The target is the UPF0235 protein KDA68_10360 from a Planctomycetaceae bacterium.

Target sequence: MSDLPPYLEAHPDGVLVTVQARAGGSRNAITETQGDALKMMVTQVPEKGKANKVLCEVLARGLGLRKSQVELISGETSPRKKFLIRGTTVDELALRLASN

Starting nanobody, numbered sequentially along the chain: QVQLVESGGGLVQAGGSLRLACIASGRTLRLGQDAWFRQAPGKEREFVAAIRRFSGRTYYGESVKGRFTISRDNAKNTVYLQMNRLKPEDTAVYFCAAIDVIILDDPRPEDYRFWGQGTQVTVSS

Predicted complex (target, then binder):
Amino acid sequence: MSDLPPYLEAHPDGVLVTVQARAGGSRNAITETQGDALKMMVTQVPEKGKANKVLCEVLARGLGLRKSQVELISGETSPRKKFLIRGTTVDELALRLASN
Amino acid sequence: QVQLVESGGGLVQAGGSLRLACIASGRTLRLGQDAWFRQAPGKEREFVAAIRRFSGRTYYGESVKGRFTISRDNAKNTVYLQMNRLKPEDTAVYFCAAIDVIILDDPRPEDYRFWGQGTQVTVSS
Repeated sequence: MSDLPPYLEAHPDGVLVTVQARAGGSRNAITETQGDALKMMVTQVPEKGKANKVLCEVLARGLGLRKSQVELISGETSPRKKFLIRGTTVDELALRLASN
Repeated sequence: QVQLVESGGGLVQAGGSLRLACIASGRTLRLGQDAWFRQAPGKEREFVAAIRRFSGRTYYGESVKGRFTISRDNAKNTVYLQMNRLKPEDTAVYFCAAIDVIILDDPRPEDYRFWGQGTQVTVSS
């Protein structure tokens, strides 16, 4: 219970993931932090709709999820975003993210 | 401070096999990736294989695909490179590399922050 990453929250439809995003970077990358957000960088330049779709794809690929499982729920025009991951639970996803 | 130590290099006949190991100390993050690179005399460092620690997804350079297998033992904090059907052109110093970031683009040496000292692999004809 106390090991739940702070960037994960339970949601009725799955798991919410809080992300701090940066578009137009040099690489597509995901960095785990000790804070309340995963840091993400994507090479897609900031253009409405395009960067957000790439973020969903990068998040899904980075965490070993299907693209259809990941939906942007809030922060469409903000670097701080929340994604809903369907088809999993907070316990299952947290277990995959837990350090040894 | 992460320290990487390679082992398992040596001399082997063409067609043979070797298994390299890279033991990491000081690492605590699950989101990240480990890689093997190699450098033959007079050539630039070449990507060999990478593995994402969290998902276990693997990537291979075209010249080794189907012959080499990267794997990871999380309990021992160790990454392995199983090299089968070795050829003389596989002769190189093999370097273990690591970073605590998932990189989704093609791997480049400049993406990795931590490096081992390398282990020599020599494949005789």

Every structure and binding effect described here is computed, and none has been measured.

Q: Asp100, in the binder's CDR3, only grazes the target's Thr31. How does the swap D100R fare?

A: The mutant underperforms in silico, so the starting design remains the parent sequence. No reliable binding pose emerges, which leaves the cause uncertain. Arginine is longer than aspartate and opposite in charge, and either difference might unsettle the loop.

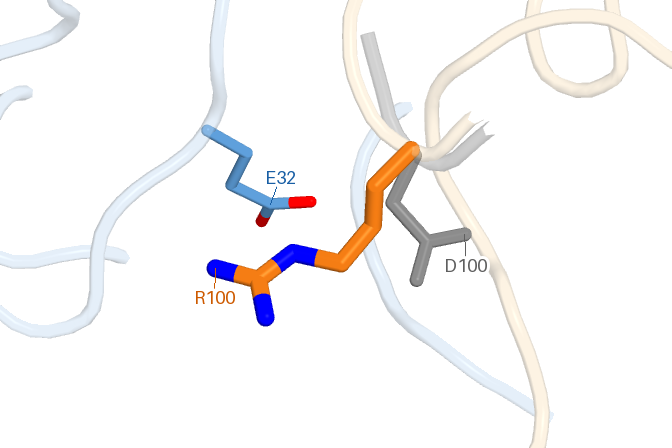
D100R laid onto the parent's pose near Glu32, with the old side chain gray, the new one orange and target residues blue. The close-ups each come from a single predicted structure, whose polar contacts are dashed; some don't hold up in repeat predictions, and the text doesn't count them.

Q: Leu29 in CDR1 makes only faint contact with the target's Glu32. What does L29S do?

A: It is predicted to be highly advantageous, and this mutant becomes the parent sequence. Ser29 forms a hydrogen bond to Glu32. Leucine has little to offer a carboxylate, so the gain probably comes from replacing a greasy side chain with a small hydrogen-bond donor.

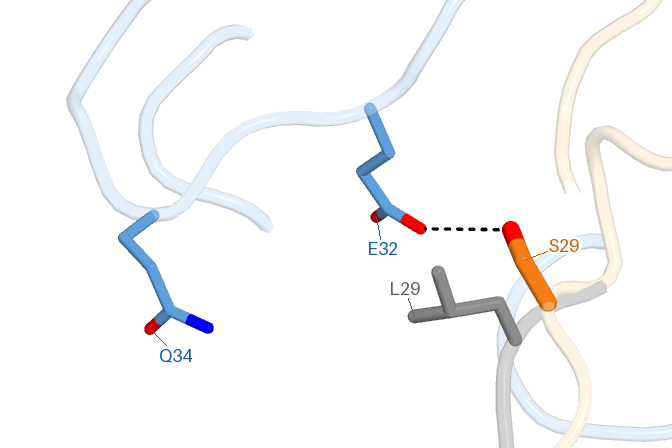
L29S with the target's Glu32 and Gln34.

Q: Val101 in CDR3 rests against Thr31, on a strand of the target. What follows from V101S?

A: The mutant is far inferior by the score, and its position on the target cannot be modelled with confidence. Valine favors extended backbones and offers a nonpolar surface to threonine's methyl group. Serine may give up both benefits, right beside the spot where the binder's Ile102 pairs with the target's backbone.

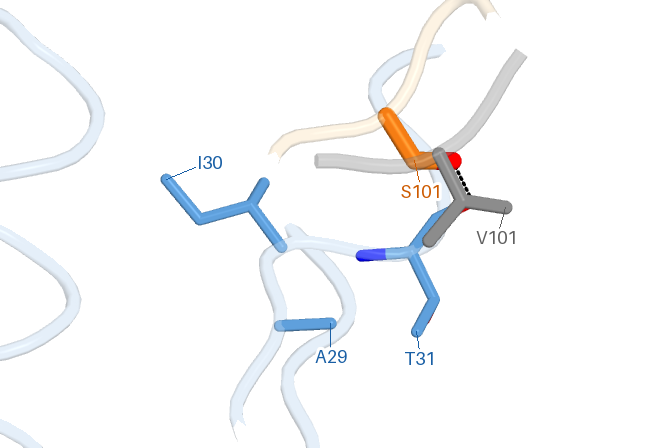
V101S with the target's Ala29, Ile30 and Thr31.

Q: Arg53 in CDR2 has no lasting contact with the target. How does R53L compare with the parent sequence?

A: It underperforms badly in silico. Leu53 lies against the target's Asn100 and hydrogen-bonds to it through the backbone. Nearby, the binder's Arg30 gains a salt bridge to Glu32 but leaves Ser99, and the binder's Asp100 loses a backbone bond to Thr31. These changes do not clearly explain the drop, though Arg53 may help hold the loops in place.

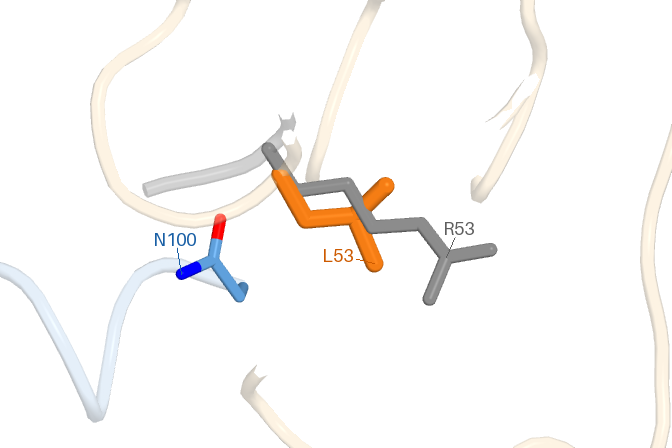
R53L with the target's Asn100.

Q: Arg30 in CDR1 lies along the target's Leu97 and Ser99 and hydrogen-bonds to the backbone of Arg96. What is the effect of R30N?

A: The swap is predicted to be tolerated, with no real gain, so the parent sequence keeps arginine. Asn30 retains the bond to Arg96 and the contact with Leu97. A neutral amide can apparently serve the end of this target helix about as well as a charged side chain.

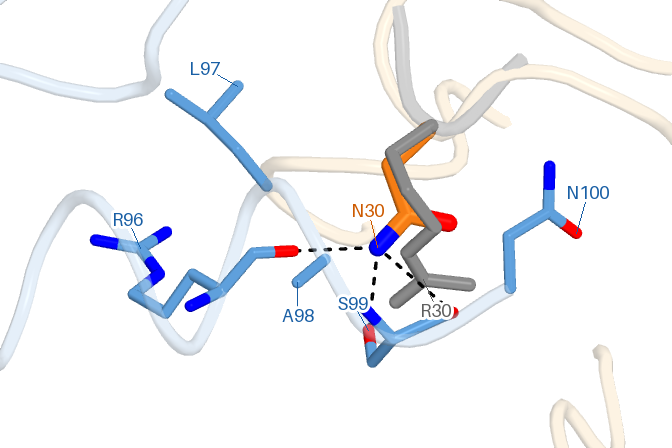
R30N with the target's Arg96 through Asn100.

Q: Arg52 in CDR2 hydrogen-bonds to the backbone of the target's Arg61, with the two positive charges close together. What happens with R52N?

A: The mutant outperforms the parent sequence in silico and replaces it, carrying L29S along. Asn52 bonds to the backbone of Gly62 instead. The likely benefit is that it still engages the helix end while removing a repulsion. The relief may be partial, since the binder's Arg57 now sits near Arg61. The binder's Arg30 also gains a bond to the Ala98 backbone, while its Asp100 loses one to Thr31.

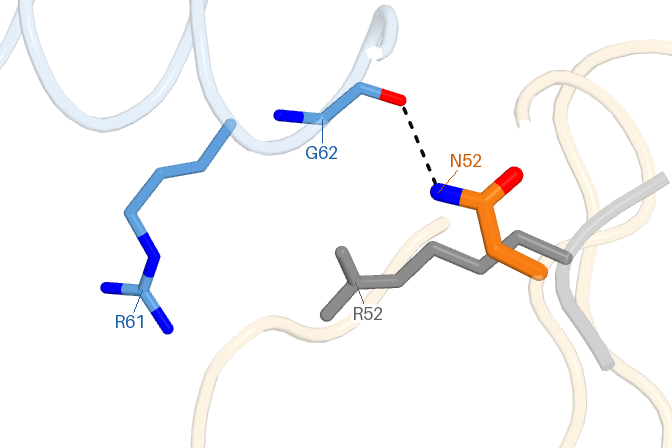
R52N with the target's Arg61 and Gly62.

Q: Ser55 in CDR2 brushes the target's Gly62, Leu63 and Gly64. How does S55L turn out?

A: This swap is predicted to be damaging. Leu55 settles against Leu63 and Gly64, but the binder's Asn52, Ile102 and Leu104 all lose their contacts with Gly62. The larger side chain seems to prop the binder away from the helix end.

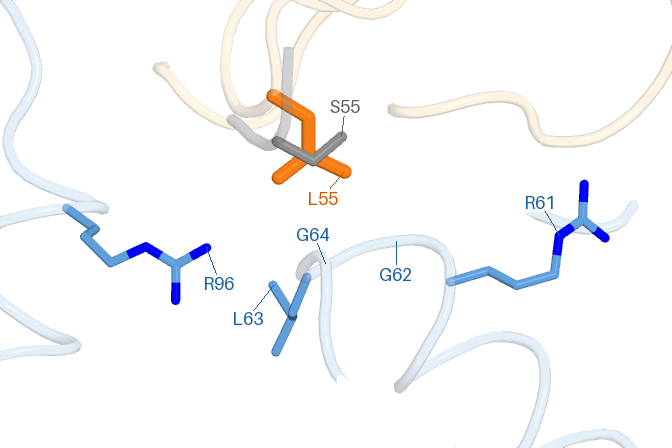
S55L with the target's Arg61 through Gly64, and Arg96.

Q: In the current parent sequence, Arg30 touches the target's Leu97 and Ala98 and hydrogen-bonds to the Ala98 backbone. What does R30Y bring?

A: By the score, the mutant is far inferior. Tyr30 contacts Leu97 and the target's Asn100, but no longer engages Ala98. A rigid ring probably cannot follow this surface or present a donor to the backbone as the more adaptable polar side chains do.

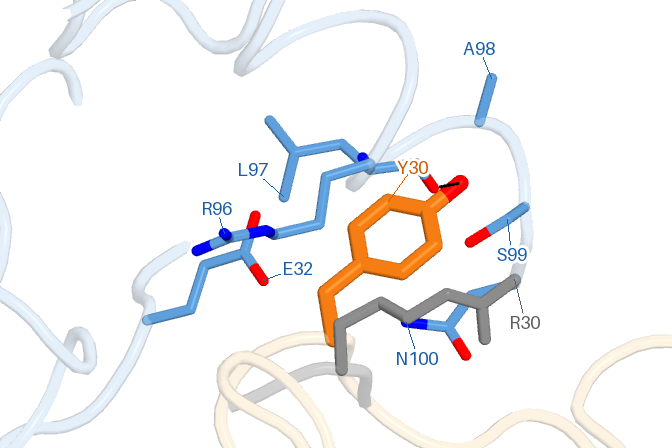
R30Y with the target's Glu32 and Arg96 through Asn100.

Q: Asp105 in CDR3 sits against the target's Arg27 and Asn28, bonding to both the side chain and backbone of Asn28. What comes of D105Q?

A: The prediction is severely damaging, and no dependable pose is found. Glutamine removes the negative charge beside Arg27 and adds a carbon to the chain. Either change could disrupt the hydrogen bonds, and this mutant alone cannot separate them.

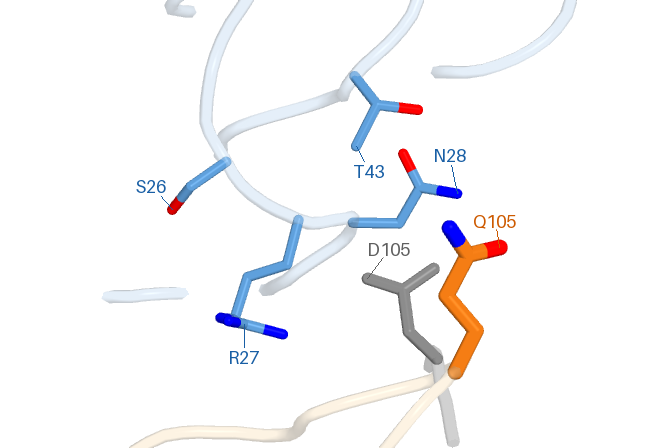
D105Q with the target's Ser26, Arg27, Asn28 and Thr43.

Q: Ser55 lightly touches the target's Gly62 through Gly64. How does the polar swap S55N perform?

A: It underperforms in silico. Asn55 bonds to the backbones of Arg61 and Gly62 and leans on Gly64, yet the binder's Arg30 loses its bond to Ala98 and Leu104 leaves Gly62. Since leucine and asparagine both disturb contacts elsewhere, size looks more important here than polarity.

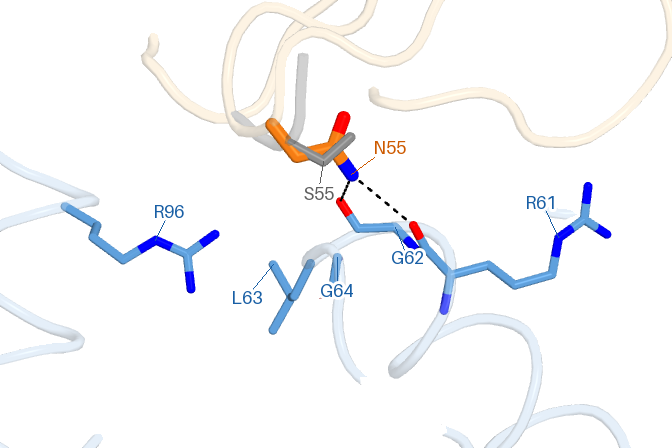
S55N with the target's Arg61 through Gly64, and Arg96.

Q: Asp106 in CDR3 makes only glancing contact with the target's Arg27. What is the outcome of D106P?

A: The mutant is much inferior by the score and yields no trustworthy pose. So light a contact does not explain the loss. Proline restricts the backbone and lacks an amide hydrogen, so it may distort the loop next to Asp105. It also removes a negative charge near Arg27.

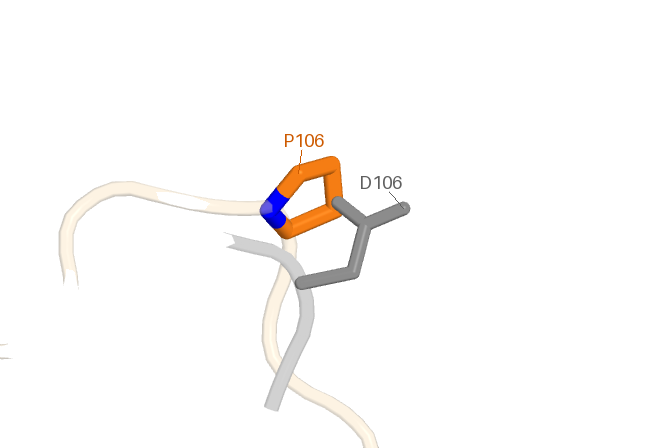
D106P, with no target residue close enough to be drawn.

Q: Arg30 lies over the target's Leu97 and Ala98, bonding to the latter's backbone. Where does R30V leave the design?

A: Valine is predicted to be very damaging. It touches only Leu97, and the neighboring Ser29 loses its hydrogen bond to the target's Glu32. This short, branched side chain cannot donate a hydrogen bond and may also reshape CDR1.

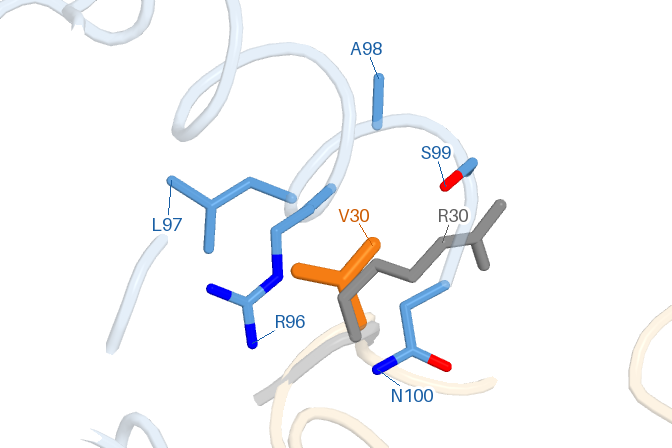
R30V with the target's Arg96 through Asn100.

Q: Asp105 nestles against the target's Arg27 and hydrogen-bonds to Asn28 through both side chain and backbone. What results from D105N?

A: In silico, the mutant underperforms by a wide margin. Asn105 keeps the contacts with Arg27 and Asn28 and the bond to the Asn28 backbone, but loses the bond to its side chain. Asparagine is nearly aspartate's size, so both amide swaps point to the carboxylate itself, as a hydrogen-bond acceptor and a negative charge near Arg27.

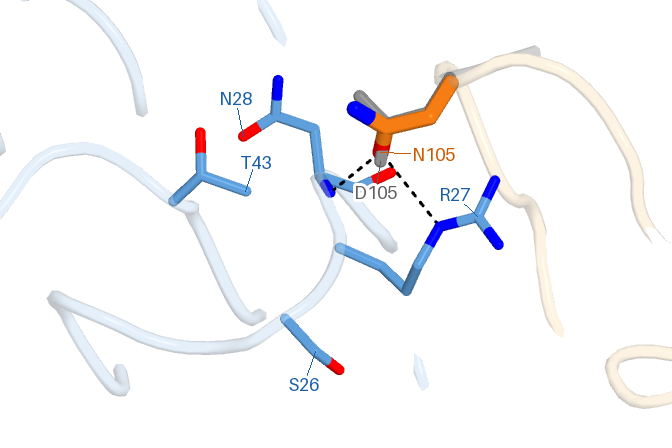
D105N with the target's Ser26, Arg27, Asn28 and Thr43.

Q: Leu104 in CDR3 fits against Val58, Arg61 and Gly62 on a target helix, while its backbone bonds to Asn28 and Arg61. How does L104N fare?

A: It is predicted to be heavily damaging, and the complex cannot be placed with any certainty. Leucine appears to cover a nonpolar patch formed by Val58 and the stem of Arg61. An amide would pay a price for shedding water there, with little in return.

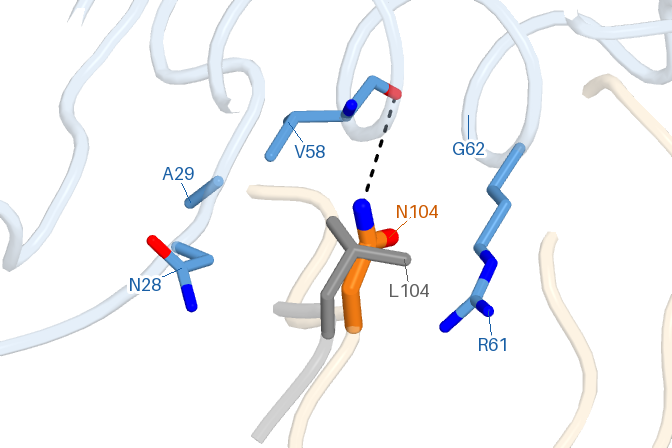
L104N with the target's Asn28, Ala29, Val58, Arg61 and Gly62.

Q: Phe54 in CDR2 sits among the target's Leu63, Arg96 and Leu97. What does F54Y change?

A: The mutant is inferior by the score. Tyr54 keeps the same neighbors and the binder's Asp100 regains its backbone bond to Thr31, but Arg30 loses its bond to Ala98 and Leu104 slips off Gly62. The added hydroxyl finds no hydrogen-bond partner on the target and may nudge the binder out of position.

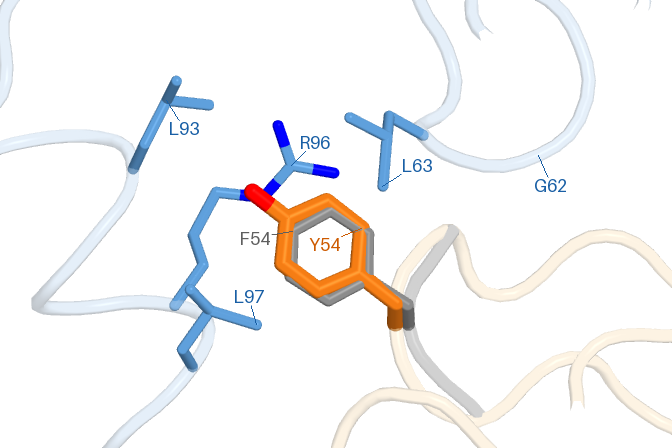
F54Y with the target's Gly62, Leu63, Leu93, Arg96 and Leu97.

Q: Arg30 contacts the target's Leu97 and Ala98 and donates a hydrogen bond to the Ala98 backbone. What about R30K?

A: Lysine is predicted to be tolerated, scoring about level, and the parent sequence stays as it is. Lys30 touches both residues without the hydrogen bond, and the binder's Arg108 loses contact with Arg27. That particular bond thus seems dispensable. What arginine, lysine and asparagine share is a polar tip on a chain with no ring and no branch next to the backbone.

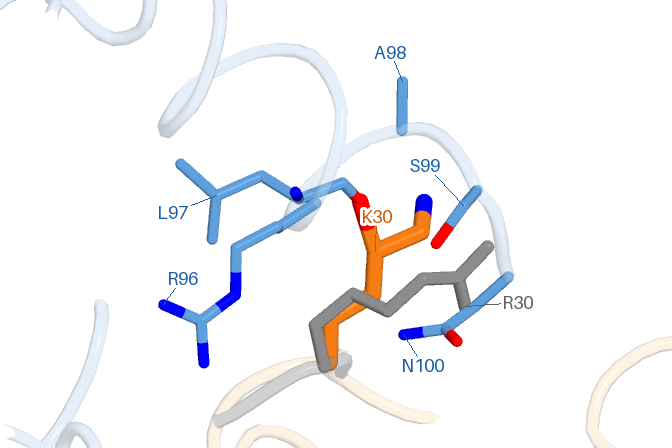
R30K with the target's Arg96 through Asn100.

Q: The binder's Asp100 still only skims the target's Thr31. How does D100R behave in a parent sequence that has Ser29 and Asn52?

A: It underperforms markedly in silico. Arg100 finds no stable partner, and the binder shifts on the target. Arg30 trades its bond to Ala98 for a salt bridge with the target's Glu32, while Ser29 and Leu31 lose their hold on that glutamate. Phe54 and Arg57 pick up contacts with the target's Asn100 and Arg61, respectively. The harm looks indirect, with arginine's bulk or charge displacing the surrounding loops.

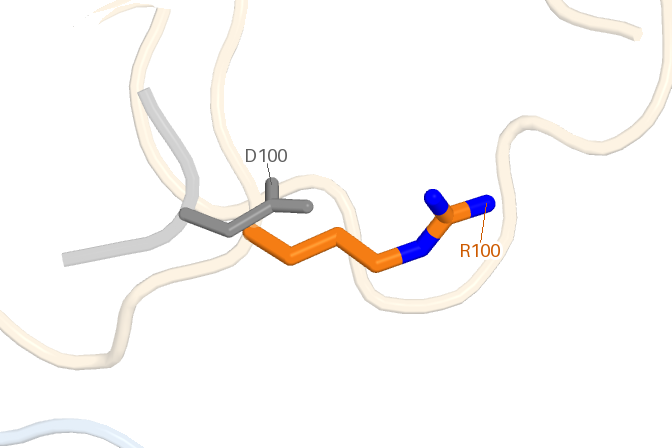
D100R, with no target residue near enough to be shown.

Q: Leu31 in CDR1 lies between the target's Glu32 and Leu97. What is the effect of L31F?

A: The swap is predicted to be strongly damaging. Phe31 keeps both contacts and also reaches the target's Ile30, Leu38 and Leu63. The contacts alone do not account for the loss, but the ring may crowd a hollow that leucine already suits.

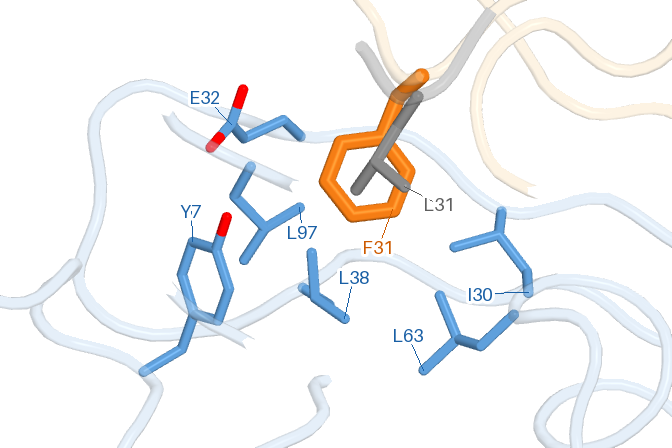
L31F with the target's Tyr7, Ile30, Glu32, Leu38, Leu63 and Leu97.

Q: The binder's Asp100 has only its marginal contact with the target's Thr31. What does D100N do?

A: The score is essentially unchanged, so the swap counts as tolerated but is not carried forward. Asn100 grazes Thr31 just as aspartate does. The negative charge therefore seems unnecessary, which suggests that arginine's trouble comes from its size or positive charge.

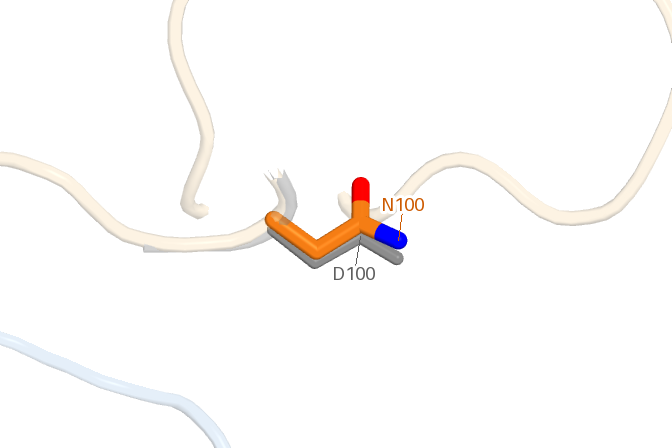
D100N, with no target residue within drawing range.

The best design overall carries L29S and R52N and is far superior to the start by the score, with a confidently modelled interface.

Final sequence: QVQLVESGGGLVQAGGSLRLACIASGRTSRLGQDAWFRQAPGKEREFVAAINRFSGRTYYGESVKGRFTISRDNAKNTVYLQMNRLKPEDTAVYFCAAIDVIILDDPRPEDYRFWGQGTQVTVSS

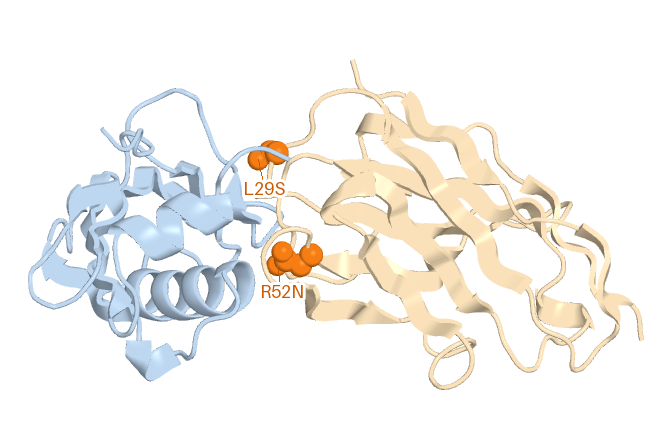
The final complex, with the target pale blue, the binder pale orange and the side chains that differ from the start as orange spheres.

The predictions favor a binder whose CDR3 runs along the target from Arg27 to Thr31. There, Ile102 and Leu104 pair backbone to backbone with the target's Ile30 and Asn28. Val101 and Leu104 supply nonpolar side chains for Thr31 and the helix around Val58, and both resist polar replacement. Position 105 needs its aspartate beside Arg27 and Asn28. Asp111 forms a salt bridge to Arg27, though neither it nor Ile102 is varied here.

Around the target's Leu63 and Leu97, the favored side chains are leucine at binder position 31 and phenylalanine at 54, with no extra bulk. Position 30 accepts arginine, lysine or asparagine, but not tyrosine or valine. The predicted gains come from matching polar chemistry: a small donor at 29 for the target's Glu32, and a neutral amide at 52 in place of a positive charge beside the target's Arg61.

The predictions argue against enlarging Ser55, replacing Arg53 with leucine, or placing arginine at binder position 100 or proline at 106. A residue that hardly touches this target can still matter, and added contacts can come at the expense of the fit elsewhere.